A binder to this bacterial HicA family toxin, from a type II toxin-antitoxin system, faces a chemically mixed surface. Leucines and aromatic rings lie among charged side chains, while alanine and glycine leave the backbone close to the surface. The problem is to cover the nonpolar parts without burying polar groups that have no partner.

Target sequence: MKLPRDLSGTEVARRLARHYGYRVTRTRGSHMTVTLTARGEDHQVTVPRHRDVRIGTLNAIIADVAAFLGLPKQAVCDTLFG

Starting nanobody (VHH, 118 residues): QVQLVESGGGLVQAGGSLRLSCAASGSTFGILTMGWYRQAPGKQRDFLAVILIDGITYYADSVKGRFTISRDNAKNTAYLQMNSLKVEDTAVYYCAARSFRDYRKQYWGQGTQVTVSS

Computed backbone of the complex, before any changes:
Amino acid sequence: MKLPRDLSGTEVARRLARHYGYRVTRTRGSHMTVTLTARGEDHQVTVPRHRDVRIGTLNAIIADVAAFLGLPKQAVCDTLFG
Amino acid sequence: QVQLVESGGGLVQAGGSLRLSCAASGSTFGILTMGWYRQAPGKQRDFLAVILIDGITYYADSVKGRFTISRDNAKNTAYLQMNSLKVEDTAVYYCAARSFRDYRKQYWGQGTQVTVSS
């Protein structure tokens, strides 16, 4: 799975909003929380606000989103960055 | 706790078809995302297909067009229809499930052997 480098946290949040409907619900310090509500369940993901989100952190965000959606990580990666 | 039982595996000639079934119990089926994976000897377990609670599907490129995942909520069962089988499809096939309410856990069946002969 190839992940883009040099993405800001704001851009990660924007893509999650555009493709899956996550919304920023809290911003505190160096982090923001994006939330998706589906079938009565809330899924909250912490996204760093850095200009350059580390690849390991981006991979963890994708894994968490994929688990909530019931998709393999590659499917989420393809949707967000393909 | 979710229990998954696969069936329908066996020996089939190349070019043939096989339908796998995965019966689920121990949780409400309507909140389960159902998937299929396979593992050949000496290889890692590979994703094949997933069907979400709303019926949306996703396939690995290697099986797209040949395999079809489906579900029957009335029977608490997911299916994998495998067409145009090749020798390289030989593997143990695993059913997987994820509860929407406990989505960090993935449940696995015991697997069913599929052997494709030339």
């Amino acid at each position: 799975m190839k992940l883009p480098r040099d993405l800001s946290g704001t851009e990660v949040a924007r893509r999650l909003a555009r493709h899956y409907g996550y919304r920023v619900t809290r911003t505190r310090g160096s982090h923001m929380t994006v939330t998706l509500t589906a079938r009565g369940e809330d899924h909250q993901v912490t996204v760093p606000r850095h200009r350059d989100v580390r690849i390991g952190t981006l991979n963890a965000i994708i894994a968490d989103v994929a688990a909530f959606l019931g998709l393999p990580k590659q499917a989420v990666c393809d949707t967000l960055f393909g | 706790q979710v229990q998954l039982v696969e069936s329908g595996g066996g020996l089939v000639q190349a070019g043939g078809s096989l339908r796998l079934s995965c019966a689920a119990s121990g949780s409400t089926f309507g909140i389960l995302t159902m998937g299929w994976y396979r593992q050949a000897p000496g290889k890692q377990r590979d994703f094949l297909a997933v069907i979400l609670i709303d019926g949306i599907t996703y396939y690995a490129d290697s099986v797209k067009g040949r395999f079809t995942i489906s579900r029957d909520n009335a029977k608490n069962t997911a299916y994998l229809q495998m067409n145009s089988l090749k020798v390289e499809d030989t593997a143990v096939y695993y059913c997987a499930a994820r509860s929407f309410r406990d989505y960090r856990k993935q449940y696995w069946g015991q697997g069913t052997q599929v052997t494709v002969s030339s």

All structures and binding outcomes here are computed predictions, with no affinity measurements behind them. Numbering is sequential along each chain, not an antibody scheme.

Initially, binder T33 in CDR1, F47 in the framework and L52 in CDR2 cover the target loop G70 to P72. Binder Y58 rests on target P72 and A75 and hydrogen-bonds to target D78. In CDR3, R98 meets target A67, F100 meets target R39, Y103 lies against target H43, A67 and F68, and R104 forms a salt bridge with target D64. This design is the first lead.

## Candidate 1

Predicted binding strength for T33Y+L52F is lower than for the current lead. Binder T33 and L52 both touch target G70, with L52 also reaching target L71. Two aromatic rings may crowd this loop, but the variant has no reliable pose to confirm that.

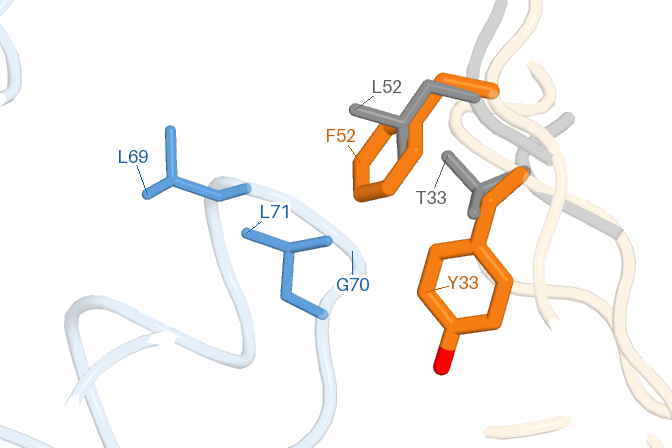
T33Y+L52F on the earlier pose near target L69, G70 and L71, with old side chains gray, new ones orange and target residues blue. These views use one predicted model apiece and draw its polar contacts as dashes; the text goes by what most predictions agree on, which may be fewer bonds.

## Candidate 2

With L52R+Y58W, the nanobody is predicted to bind far more tightly. The pose shifts: binder position 52 moves from target G70 and L71 to A38, and position 58 trades target P72, A75 and D78 for Y20 and L71. Binder L32, F47 and V50 gain target F68, L71 and G70 respectively, while F100 leaves target R39. Better nonpolar coverage may explain the gain, though neither swap is tested alone. Both are carried forward.

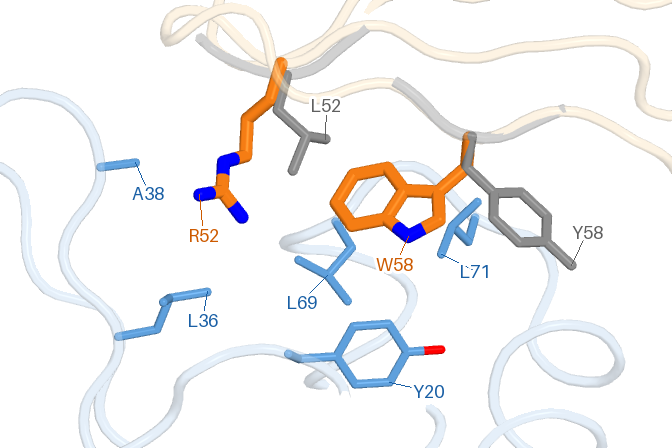
L52R+Y58W on the new pose, with target Y20, L36, A38, L69 and L71.

## Candidate 3

The modelled complex bearing R52K+Y103K is much looser than the current lead's. Binder R52 normally touches target A38, while Y103 hydrogen-bonds to target H43 and D64 and lies against A67 and F68. No dependable pose emerges, perhaps because lysine cannot reproduce tyrosine's combination of ring and hydroxyl.

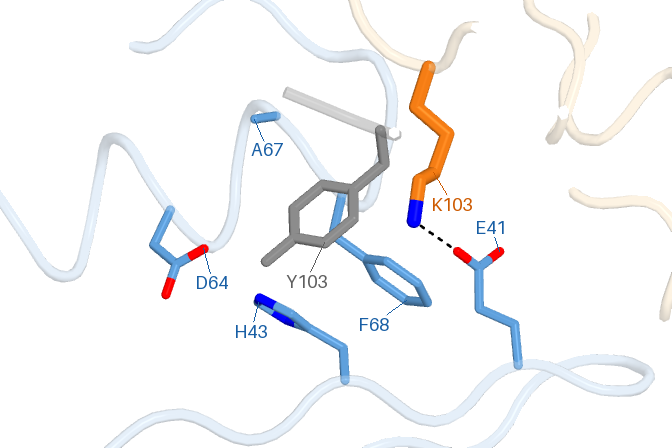
Y103K beside target H43, D64, A67 and F68.

## Candidate 4

With D54L, the binder is expected to hold the target less tightly. In CDR2, D54 only grazes target A38 and R39. Leucine settles against that arginine, and binder R52 gains target L69, so the added contacts do not explain the decline. Losing a negative charge near target R39 may matter.

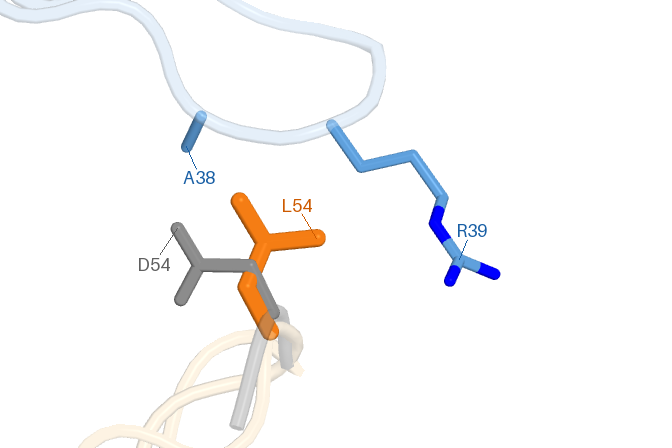
D54L beside target A38 and R39.

## Candidate 5

For predicted binding, V50F+R98Y is strongly detrimental. Binder V50 fits against target G70 and L71, and R98 hydrogen-bonds to the backbone of target A67. The variant cannot be placed confidently. Crowding at the loop, loss of the backbone bond, or both could be responsible.

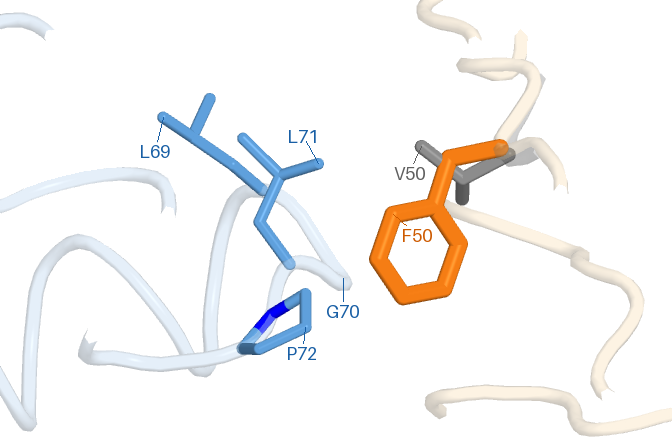
V50F on the earlier pose, with target L69 through P72.

## Candidate 6

The L32F variant's computed engagement with the target fades sharply. In CDR1, leucine touches target F68, whereas phenylalanine lies against target R39, L69 and G70. The ring finds more neighbours, but apparently cannot occupy the place that suits the smaller, branched side chain.

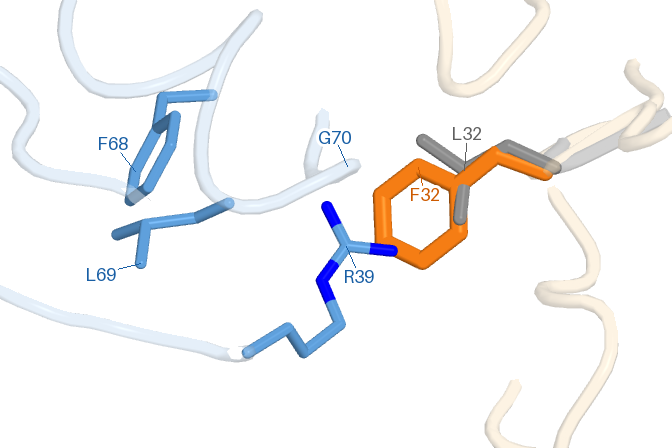
L32F on the new pose, with target R39, F68, L69 and G70.

## Candidate 7

Modelled binding strength for Y103L falls far below the current lead's. Leucine remains hydrophobic, but has no hydroxyl for target H43 and D64 and no flat face for target A67 and F68. No convincing pose results, and this single swap shows that the CDR3 tyrosine matters on its own.

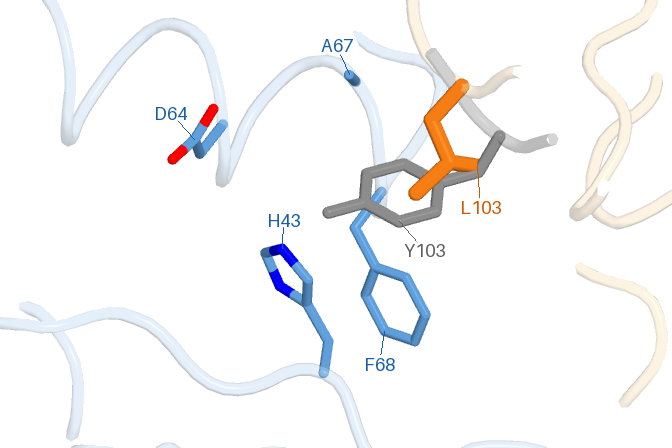
Y103L among target H43, D64, A67 and F68.

## Candidate 8

F29A+R104V is predicted to make binding much looser. Binder position 29 has no persistent target contact either way, while position 104 exchanges its salt bridge to target D64 for a glancing touch on A67. Valine may be too short to compensate, although F29A could also disturb the shape of CDR1.

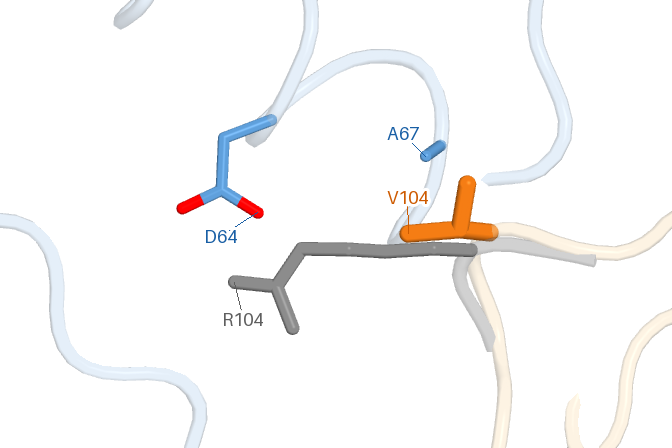
R104V beside target D64 and A67.

## Candidate 9

The complex bearing I53R is expected to be far looser than the current lead's. Both side chains at this CDR2 position merely brush target R39, so the contacts offer no explanation. Repulsion between the two arginines is one possibility.

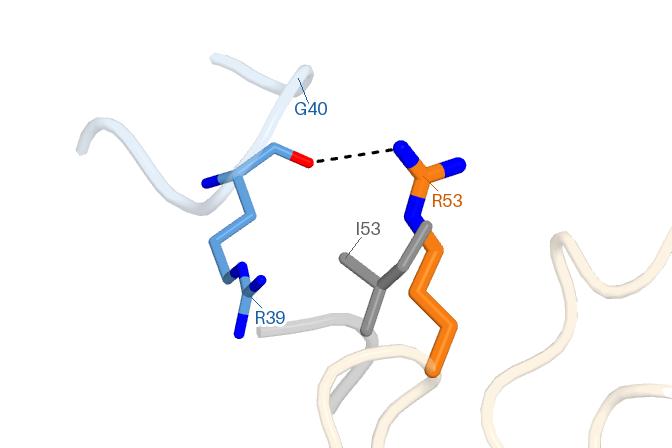
I53R near target R39 and G40.

## Candidate 10

With G30S+W58Y, the binder is predicted to hold about as tightly as the current lead. Binder position 30 still makes no steady contact, and tyrosine keeps tryptophan's partners, target Y20 and L71, suggesting that either ring serves. Binder I53, D54 and F100 gain target E41, R39 and D42 respectively, while L32 loses target F68 and T33 loses target G70. The pair is not adopted.

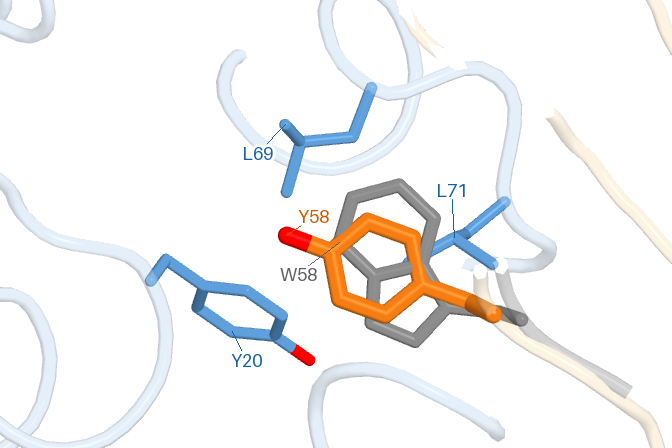
W58Y beside target Y20, L69 and L71.

## Candidate 11

For computed binding, R52Y+Y103K is highly detrimental. The swaps remove the arginine touching target A38 and the tyrosine bonded to target H43 and D64, leaving no trustworthy pose. Given Y103L, losing the tyrosine could suffice, so the effect of R52Y remains unknown.

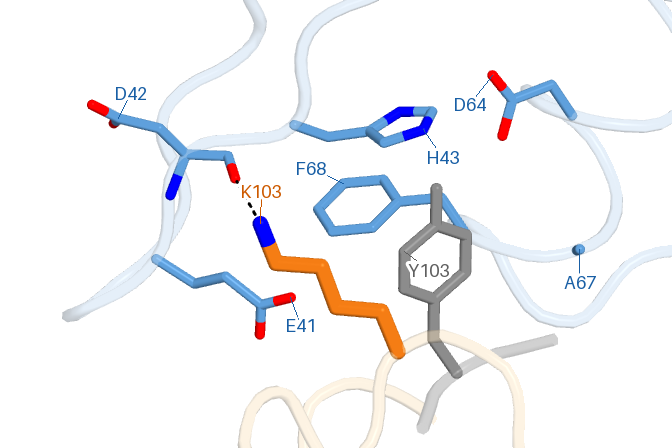
Y103K with target E41 through H43, D64, A67 and F68.

## Candidate 12

The L32P+Y103M variant's predicted engagement weakens greatly. Both original residues touch target F68, and the variant finds no clear placement. Proline may distort CDR1, while methionine lacks tyrosine's ring and hydroxyl. Their effects cannot be separated here.

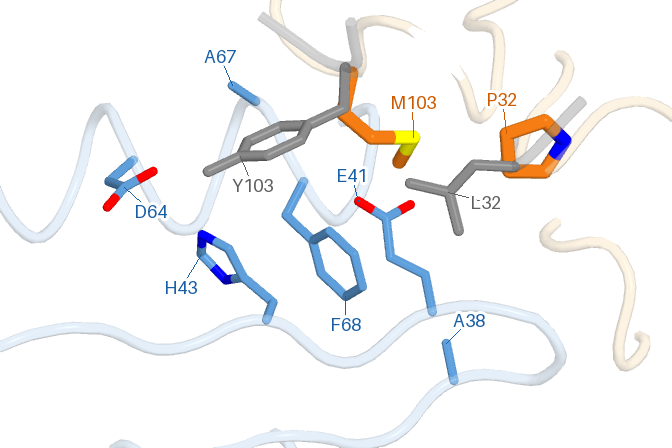
L32P+Y103M among target A38, E41, H43, D64, A67 and F68.

## Candidate 13

Computed binding strength for F100S is higher than for the current lead. Both side chains at this CDR3 position contact target E41, which binder L32 now reaches too. A small hydroxyl-bearing residue plausibly suits a carboxylate better than a bulky phenyl ring does. F100S joins the lead.

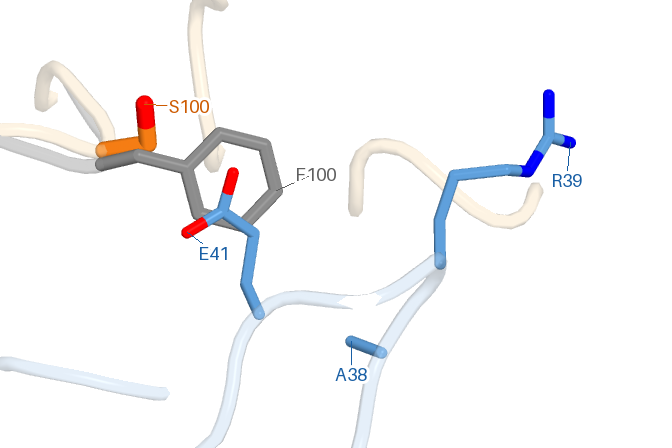
F100S near target A38, R39 and E41.

## Candidate 14

R98H is predicted to loosen binding greatly. In CDR3, arginine lies against target A67 and hydrogen-bonds to its backbone, whereas the histidine variant has no reliable pose. The shorter side chain probably cannot deliver a donor to the same spot.

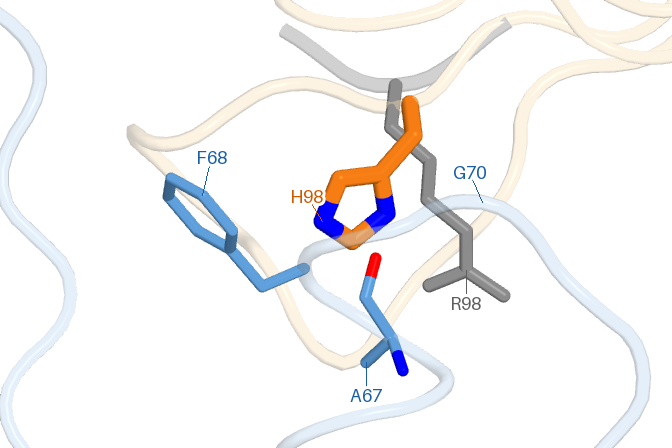
R98H on the earlier pose, with target A67, F68 and G70.

## Candidate 15

The modelled complex bearing I53W is much looser than the current lead's. Binder I53 now rests on target A38 and R39, but tryptophan keeps only R39, and the pose shifts. Binder V50 gains target P72, W58 gains target A75, and R52 bonds to the backbone of target L69. Meanwhile, binder L32 loses target E41 and F68, and F47 loses target L71. The bulky ring seems to displace more useful contacts than it brings.

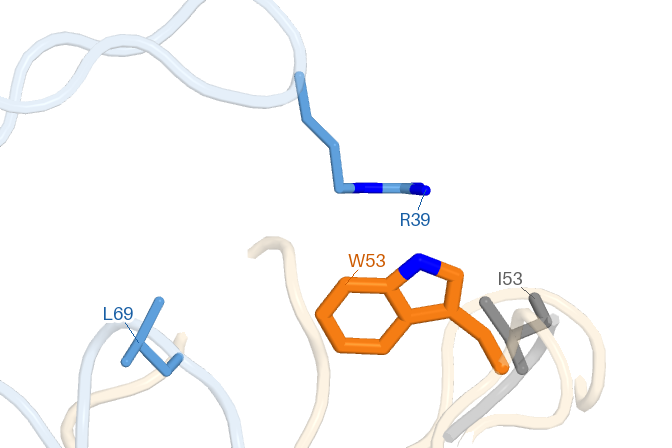
I53W on the new pose, with target R39 and L69.

## Candidate 16

With V50R, the binder is expected to hold far less tightly. Valine sits against target G70 and L71, and arginine yields no credible pose. This close approach probably offers neither room nor a charge partner for a long, cationic side chain.

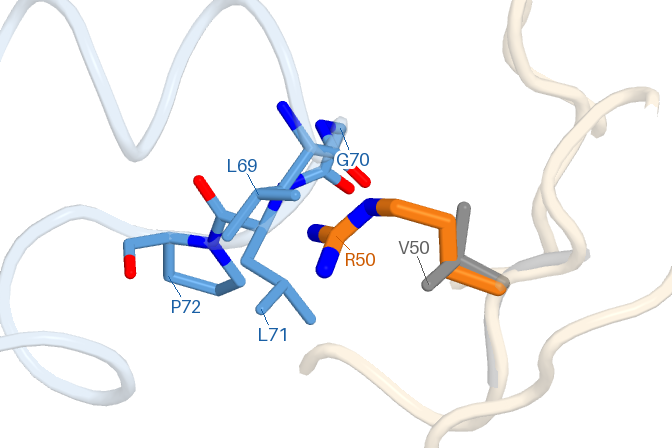
V50R on the earlier pose, with target L69 through P72.

## Candidate 17

For predicted binding, W58Y+R104W is beneficial. Binder W104 replaces the salt bridge to target D64 with packing across the helical residues A63, D64 and A67. Binder position 58 keeps target Y20 and L71 but releases L69, which binder R52 takes up in place of target A38. Since W58Y changes little alongside G30S, tryptophan's broad face is a plausible source of the gain, though no candidate isolates it. Both swaps are kept.

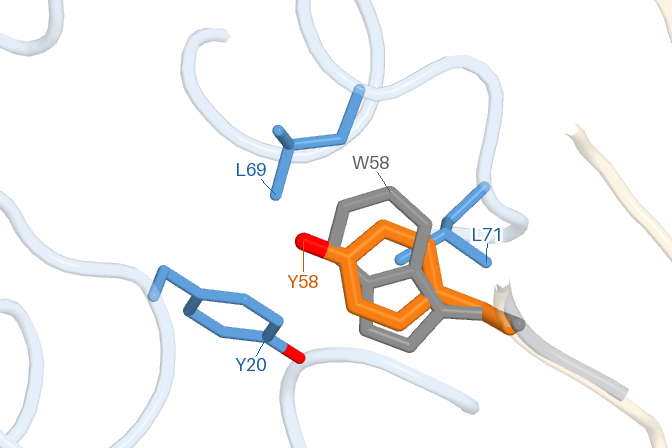
W58Y with target Y20, L69 and L71.

## Candidate 18

The Y103R variant's modelled engagement drops steeply. Tyrosine bonds to target H43 and D64 while covering target A67 and F68, and no firm pose survives its replacement. Arginine could in principle pair with the aspartate, so charge alone seems a poor substitute for the ring's fit.

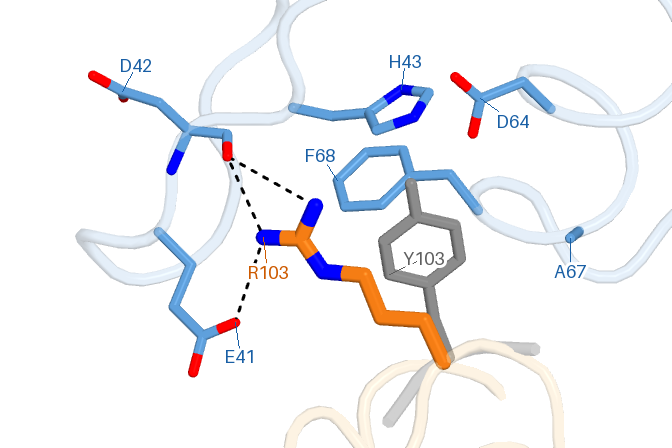
Y103R among target E41 through H43, D64, A67 and F68.

## Candidate 19

Predicted binding strength for T33V is lower than for the current lead. In CDR1, threonine touches target L69 and G70, while valine retains only L69. Binder V50 also loses target G70, and R52 loses target L69. Because threonine and valine are similar in shape, the hydroxyl may help seat this region.

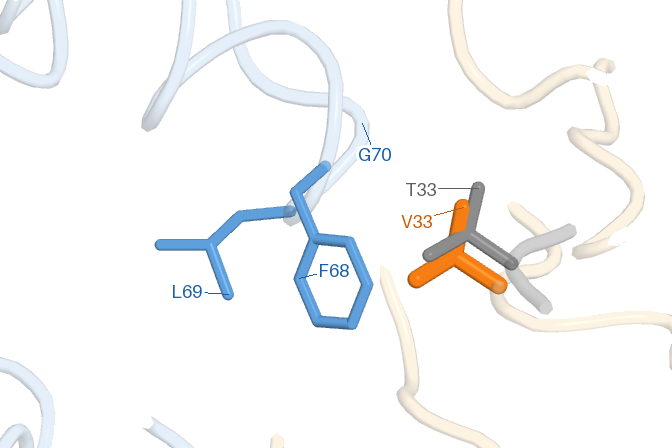
T33V beside target F68, L69 and G70.

## What the target wants

The best design carries L52R+F100S+R104W, with position 58 back at tyrosine. It has a confidently modelled interface and is predicted to bind far better than the start.

Final sequence: QVQLVESGGGLVQAGGSLRLSCAASGSTFGILTMGWYRQAPGKQRDFLAVIRIDGITYYADSVKGRFTISRDNAKNTAYLQMNSLKVEDTAVYYCAARSSRDYWKQYWGQGTQVTVSS

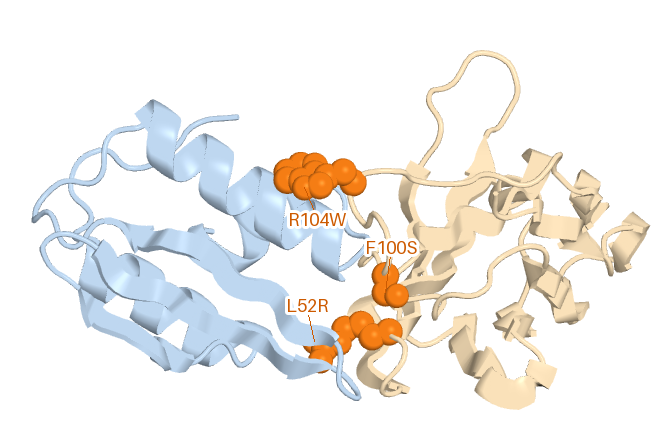
The final complex, with the target pale blue, the binder pale orange and side chains that differ from the start as orange spheres.

The predictions favor a CDR3 anchored on the target helix. Binder Y103 supplies a ring and hydrogen bonds to target H43 and D64, R98 reaches the backbone of target A67, and W104 spreads over target A63, D64 and A67. Binder position 100 appears to prefer a small polar residue, with serine hydrogen-bonding to target E41 in the final model.

Along target F68 to P72, the models favor compact side chains at binder L32, T33 and V50, accompanied by framework F47 and by R52, whose individual contribution is unresolved. Either tyrosine or tryptophan at binder position 58 covers target Y20 and L71, while binder I53 and D54 suit the region around target A38 and R39.

The predictions argue against replacing binder Y103, shortening R98, adding bulk at positions 32, 50 or 53, placing arginine at 50 or 53, and making T33 or D54 nonpolar. Extra contacts appear to be worth little when they displace a well-fitted set.